The target is a pentapeptide repeat protein from Pseudoflavonifractor.

Target sequence: MSDSLERDLTRCLQGEGELREREYAAQVLAGGDFSHLDCVQVVFRGCRLMGVDFSRSFFDRVRWERCDLSGCRFSECSFREAVFLDCRGEGCAFAQSAFSHTRVEEGSWRYANFAKTSWKTGLFQDCRLTQGVFSQVRHRNLAFRRADLTGADFFQTSLRGVDLSTCEIRGLTLSQDHQELRGAVLALEQAPDVAALLGVKWV

Starting minibinder sequence: DEEEEEIKEELEKLLKKLEKLMELYRKAAERKVVDGDDDDDDDDKEIDRLFEQGRQTLRAYLEEQGKLRQA

Structure prediction before any mutation:
Amino acid sequence: MSDSLERDLTRCLQGEGELREREYAAQVLAGGDFSHLDCVQVVFRGCRLMGVDFSRSFFDRVRWERCDLSGCRFSECSFREAVFLDCRGEGCAFAQSAFSHTRVEEGSWRYANFAKTSWKTGLFQDCRLTQGVFSQVRHRNLAFRRADLTGADFFQTSLRGVDLSTCEIRGLTLSQDHQELRGAVLALEQAPDVAALLGVKWV
Amino acid sequence: DEEEEEIKEELEKLLKKLEKLMELYRKAAERKVVDGDDDDDDDDKEIDRLFEQGRQTLRAYLEEQGKLRQA
Repeated sequence: MSDSLERDLTRCLQGEGELREREYAAQVLAGGDFSHLDCVQVVFRGCRLMGVDFSRSFFDRVRWERCDLSGCRFSECSFREAVFLDCRGEGCAFAQSAFSHTRVEEGSWRYANFAKTSWKTGLFQDCRLTQGVFSQVRHRNLAFRRADLTGADFFQTSLRGVDLSTCEIRGLTLSQDHQELRGAVLALEQAPDVAALLGVKWV
Repeated sequence: DEEEEEIKEELEKLLKKLEKLMELYRKAAERKVVDGDDDDDDDDKEIDRLFEQGRQTLRAYLEEQGKLRQA
């Protein structure tokens, strides 16, 4: 049974508590400042929450399933045991957020901004991350499986120990000396993609 | 007035505390495993503690902000 998201968010902004143990289905919200949320065990299903500002919020065991979150701001948020499943998050801003035990699976996150985020156990799997920004990310146990990272920006993000062998990695943005790739795990077939970053042409 | 200014000062203090807690959380989340050290559970416990402190600080901020709306 679905609740009214906009009413509940408005009550939270008035200091009337947290969003807890709720399911919101097919809700539509365009824009608005709904920052500083305390959100626990909430499921969003098929919602269109486009261009909404959720900055500086806490999300604990929150799931977004088949939602359109394009253009939402999740800056300076904390995520614990969160799941984004088959969402459209084009241009979402996650800058300076912290994640633990959080998964992003399927869907499209083109142009999403994860700059200056921190990760303790995270997974991006089966999703499109083209032109995504992962600059200055600090992480432990962050994995990418079958992710399209074409054109992604990893400037000042170490990929040591990260297995990219199942990912598309053409056109990455890295530091001048490419130090971010030291210790990354690649498939042999990806060598031309890495060499192209140095300006090598292939015939 | 002076009461309003005291509320704004407390809001600033709480926001600074929240920013500090987020920084500590980010540092705890990125900590690397040292060779032979497998205390991943201790890292998770610290992250949980910082997360809960952040939530408590957020709730205090929202309560204080409500005072401005009433003033």

Every structure and every effect described here comes from a computer prediction, and none is measured.

Our first trial combines Ala29Leu and Arg69Trp, a pair expected to reduce affinity. Ala29, in the binder's first helix, originally rests against target Ser118, while Arg69, in the second helix, hydrogen-bonds to the backbone of target Leu13. With both replaced, the binder can no longer be placed reliably. Extra bulk may be the problem, but we cannot tell at which position. We keep the starting design.

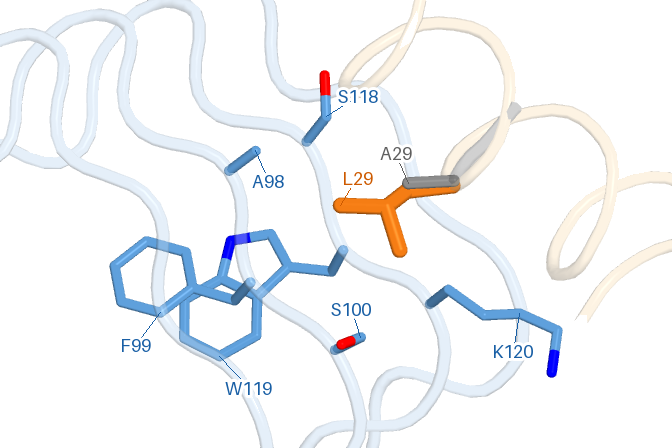
Ala29Leu near target Ser118, Trp119 and Lys120, with the variant overlaid on the earlier pose, the old side chain gray, the new one orange and target residues blue. Dashes in these pictures mark polar contacts in a single prediction; the text counts only contacts that most of the models share.

In the second trial, Arg31Glu and Glu52Asp together are predicted to boost binding. Position 31, in the first helix, gives up a backbone hydrogen bond to target Arg140. In the second helix, Glu52 pairs with target Arg80 but also lies near the negatively charged target Asp60. The shorter aspartate keeps the salt bridge without that close approach. Less repulsion is a plausible explanation, though neither substitution is tested alone. Both enter the best design so far.

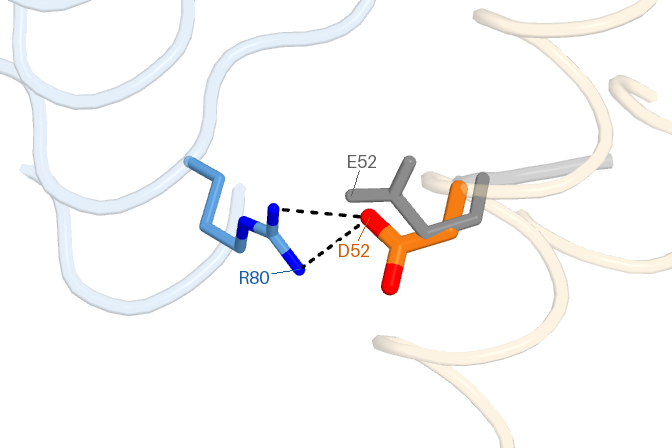
Glu52Asp beside target Arg80.

The third trial, Phe51Trp, is expected to reduce affinity sharply. Phe51 sits in the second helix, nestled against target Phe58, Asp60, Ser78, Phe79 and Arg80. Tryptophan is also aromatic, yet it leaves the model unsure where the binder belongs. The site seems to depend on the particular shape of a phenyl ring, so Phe51 stays.

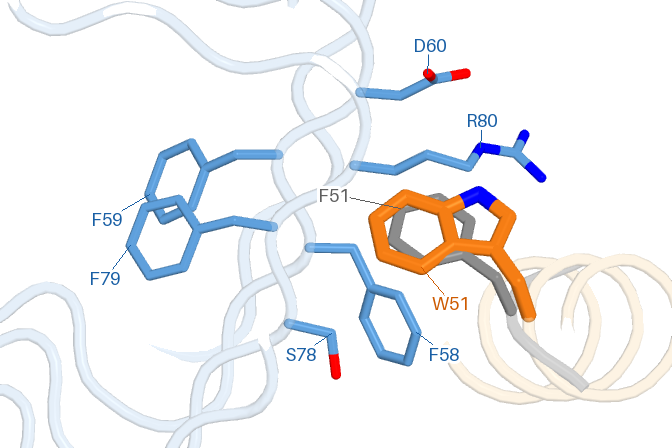
Phe51Trp among target Phe58, Asp60, Ser78, Phe79 and Arg80, with the variant overlaid on the earlier pose.

Next come Glu31Ser and Leu62Tyr, which are predicted to be harmless, with no real gain. Ser31 restores the backbone hydrogen bond to target Arg140. In the second helix, position 62 trades its contact with target Leu13 for one with Gly15 and a hydrogen bond to the backbone of His36. Meanwhile, binder Leu58 loses touch with target Leu37. These changes may offset each other, and we carry neither substitution forward.

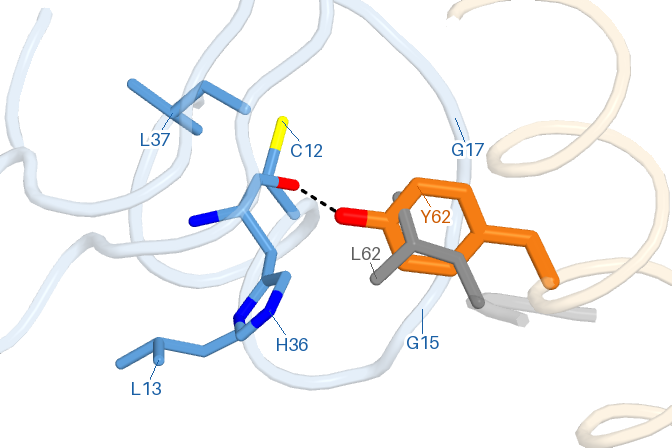
Leu62Tyr near target Leu13, Gly15 and His36.

The fifth trial pairs Glu31Arg with Asp48Ser and is predicted to diminish binding. Arg31 also recovers the backbone bond to target Arg140, but in the second helix, Ser48 only grazes target Arg80, where aspartate forms a salt bridge. Binder Leu58 again leaves target Leu37. Losing the charge pair could account for the decline, as could undoing part of the second trial. Both substitutions are dropped.

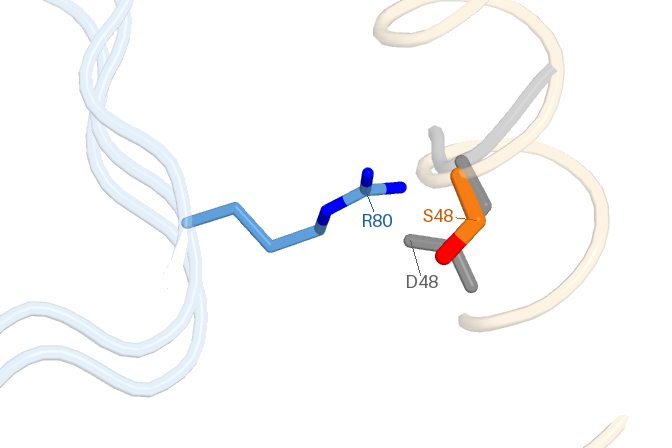
Asp48Ser beside target Arg80.

With Leu58Glu, our sixth trial, affinity is expected to stay about the same. In the binder's second helix, Leu58 lies against target His36, Leu37, Asp38 and Phe58. Glutamate keeps the contacts with His36 and Phe58, loses the other two and adds a hydrogen bond to His36. Evidently this position need not be hydrophobic, but with no advantage to glutamate, we retain leucine.

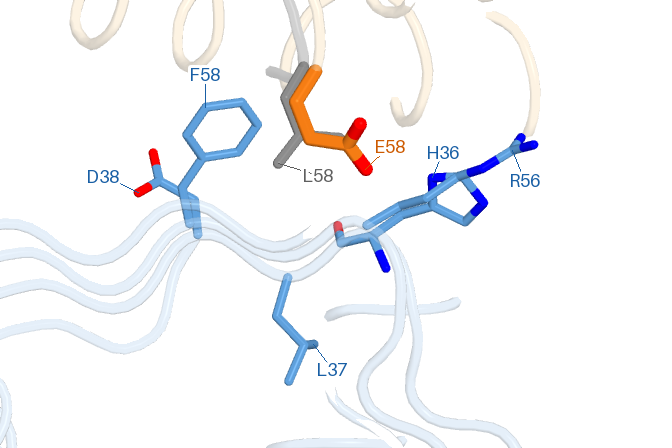
Leu58Glu near target His36, Leu37, Asp38 and Phe58.

The seventh trial, Ala29Glu, is predicted to be harmful. Alanine only brushes the target here, whereas glutamate reaches target Ala98, Phe99, Ser118 and Lys120 and hydrogen-bonds to the backbone of Phe99. Why would more contact be unfavorable? One possibility is that the carboxylate gives up water without gaining a salt bridge. Binder Asp44 also loses its hydrogen bond to target His101. We keep alanine.

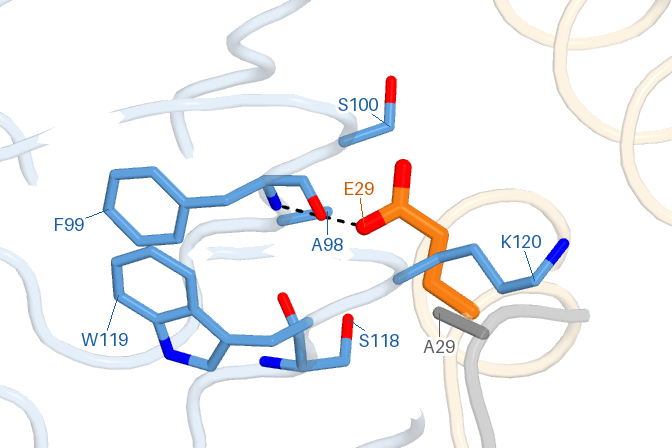
Ala29Glu near target Ala98, Phe99, Ser118 and Lys120.

Leu15Ile and Lys32Ala, both in the first helix, make up the eighth trial and are expected to reduce affinity. Leucine and isoleucine alike make only glancing contact with target His36. Ala32 removes a positive charge from beside target Arg140 and gains a backbone hydrogen bond to it. That sounds favorable, so the contacts do not explain the outcome. Neither substitution is kept.

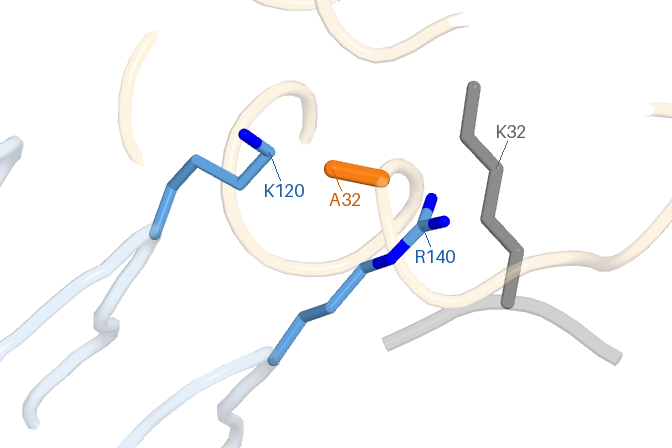
Lys32Ala near target Lys120 and Arg140, with the old binder overlaid on the new pose.

In the ninth trial, Arg59Met is predicted to diminish binding. From the second helix, Arg59 forms salt bridges with target Glu18 and Asp38, which neutral methionine cannot do. The binder settles into a different pose, with Met59 against target Glu90, Arg110 and Tyr111. This suggests that the charge pairs help hold the binder in position, and Arg59 remains.

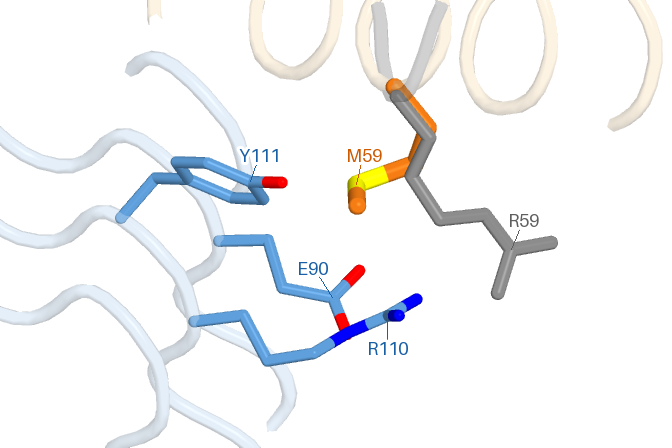
Arg59Met with target Glu90, Arg110 and Tyr111, the old binder overlaid on the new pose.

The tenth trial combines Leu15Gln with Phe51Asp, and the pair is predicted to be very harmful. No dependable binding arrangement emerges. Leu15 has little contact to lose, whereas replacing Phe51 removes a well-packed ring and may put a negative charge next to target Asp60. Position 51 is the likelier cause, although the pairing leaves that unproven. We discard both.

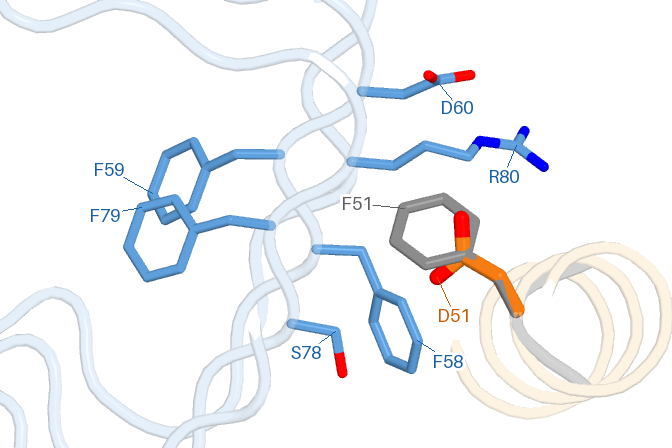
Phe51Asp among target Phe58, Asp60, Ser78, Phe79 and Arg80, with the variant overlaid on the earlier pose.

For Lys32Arg with Phe51Met, the eleventh trial, a large loss of affinity is expected. The binder's placement is again uncertain. Arginine preserves the positive charge that Lys32 holds near target Arg140, while methionine replaces a flat, rigid ring with a flexible chain. We cannot separate the two effects, but hydrophobicity alone seems insufficient at position 51. Both are set aside.

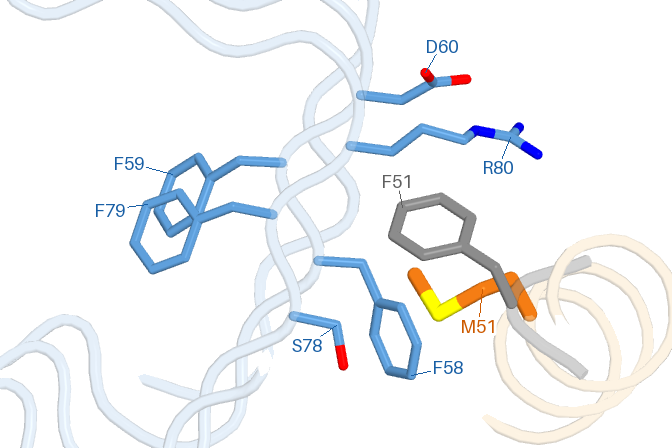
Phe51Met among target Phe58, Asp60, Ser78, Phe79 and Arg80, with the variant overlaid on the earlier pose.

The twelfth trial, Leu58Asn, is expected to enhance affinity. Like leucine, asparagine rests against target His36 and Phe58, but it adds hydrogen bonds to the His36 side chain and to the backbone of target His36, Leu37 and Arg56. Its short amide can both donate and accept hydrogen bonds, which may suit this exposed backbone better than leucine or the longer glutamate. Binder Leu15 also comes to rest on target Arg56. Asn58 joins the best design so far.

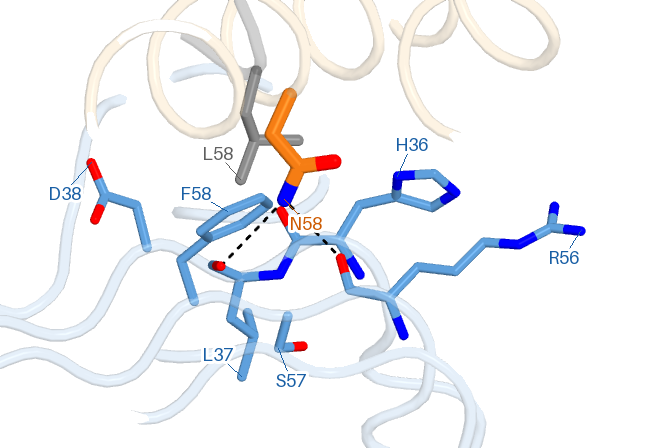
Leu58Asn near target His36, Leu37, Arg56 and Phe58.

In the thirteenth trial, Arg69Leu is predicted to leave binding essentially unchanged. By now Arg69, near the binder's end, only skims target Leu13 and Gln14. Leucine makes firmer contact with Gln14, but this peripheral spot appears to contribute little. We stay with arginine.

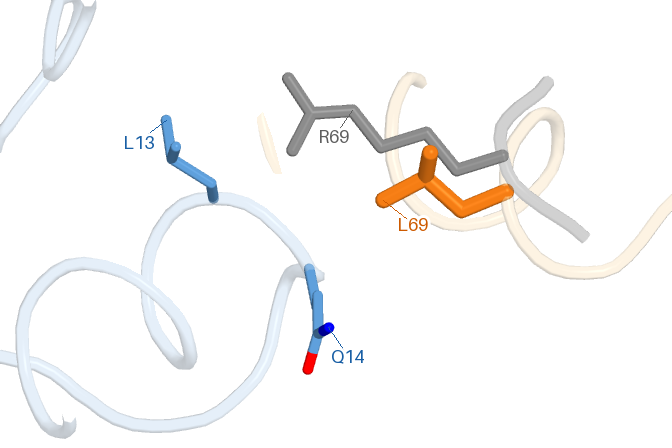
Arg69Leu beside target Leu13 and Gln14.

The fourteenth trial brings together Ala29Val and Leu62Phe, a combination predicted to be helpful. Where alanine makes only light contact, valine fits against target Trp119, Arg138 and His139. Leu62 touches target Leu13 and His36, while phenylalanine spreads over Cys12, Leu13, Gly15 and Gly17, the glycines offering bare backbone for a ring to cover. Elsewhere, binder Arg55 gains a salt bridge to target Asp60, and binder Asp40 loses one to target Lys120. Closer packing may explain the gain, though neither substitution can claim it alone. Both go into the best design so far.

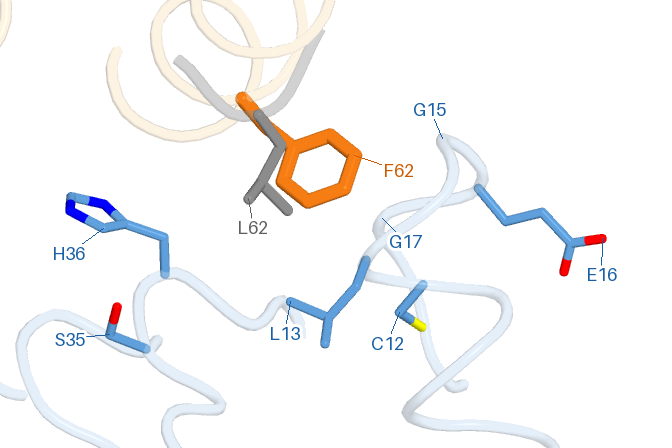
Leu62Phe near target Cys12, Leu13, Gly15, Gly17 and His36.

Tyr25Phe and Phe62Leu, in the fifteenth trial, are expected to have little net effect on affinity. In the first helix, Phe25 keeps tyrosine's contacts with target Ala98 and Ser118 but loses its hydrogen bond to the backbone of target Phe99. Leu62 leaves the patch around target Leu13 for His36. Binder Val29 and Asn58 gain hydrogen bonds, perhaps in compensation. Neither the hydroxyl at 25 nor the ring at 62 looks indispensable, but with nothing gained we keep both.

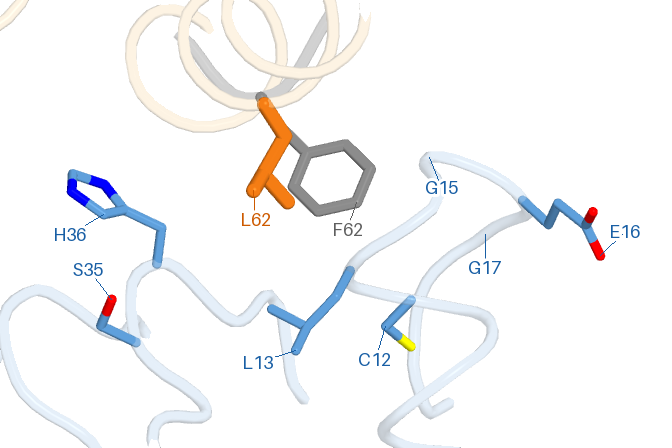
Phe62Leu near target Cys12, Leu13, Gly15, Gly17 and His36.

The sixteenth trial, Leu15Tyr, is predicted to be harmless but no more helpful than leucine. Both side chains lie against target Arg56, and the larger ring finds no additional partner. Leu15 stays.

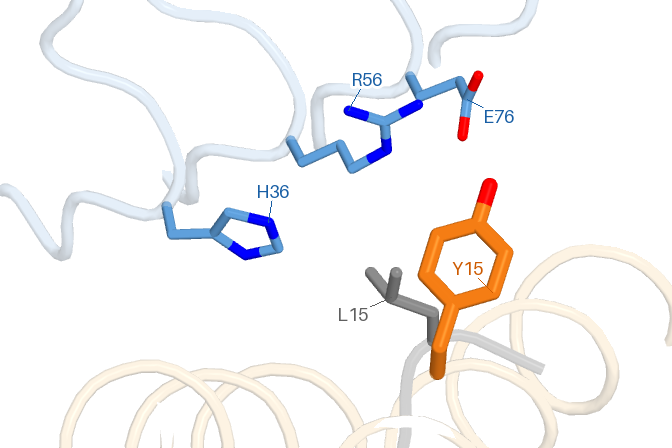
Leu15Tyr near target His36, Arg56 and Glu76.

The best design overall is therefore the one from the fourteenth trial, carrying Ala29Val, Arg31Glu, Glu52Asp, Leu58Asn and Leu62Phe. Its interface is modelled with confidence, and it is predicted to bind far better than the starting design.

Final sequence: DEEEEEIKEELEKLLKKLEKLMELYRKAVEEKVVDGDDDDDDDDKEIDRLFDQGRQTNRAYFEEQGKLRQA

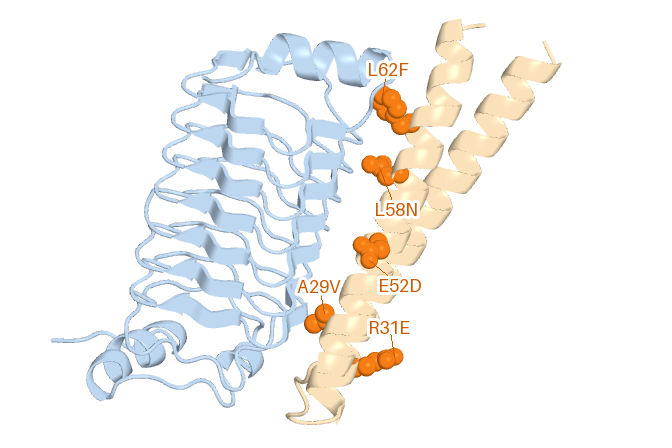
The whole final complex, with the target pale blue, the binder pale orange and the side chains that differ from the start as orange spheres.

So what does this target want? Above all, the predictions favor phenylalanine at binder position 51, against target Phe58 and its neighbors. Every variant replacing it loses a reliable pose. Around that ring, they favor complementary charges: Arg59 facing target Glu18 and Asp38, and Asp48 and Asp52 facing target Arg80. Binder Arg55 also pairs with that acidic patch, and binder Asp43 and Asp44 with target Arg140 and Lys120, though these three are never varied.

At binder position 58, the predictions favor a short amide that can hydrogen-bond around target His36. They favor compact, nonpolar valine at 29 together with phenylalanine at 62, and an aromatic ring at 25 remains against target Ala98 and Ser118. Positions 15 and 69 tolerate some change without benefit.

The predictions argue against replacing Phe51, removing the charge at 59 or, less certainly, at 48, and placing glutamate or possibly bulky leucine at 29. Extra contact alone is not enough, because the side chains they favor match both the shape and the polarity of the target surface they cover.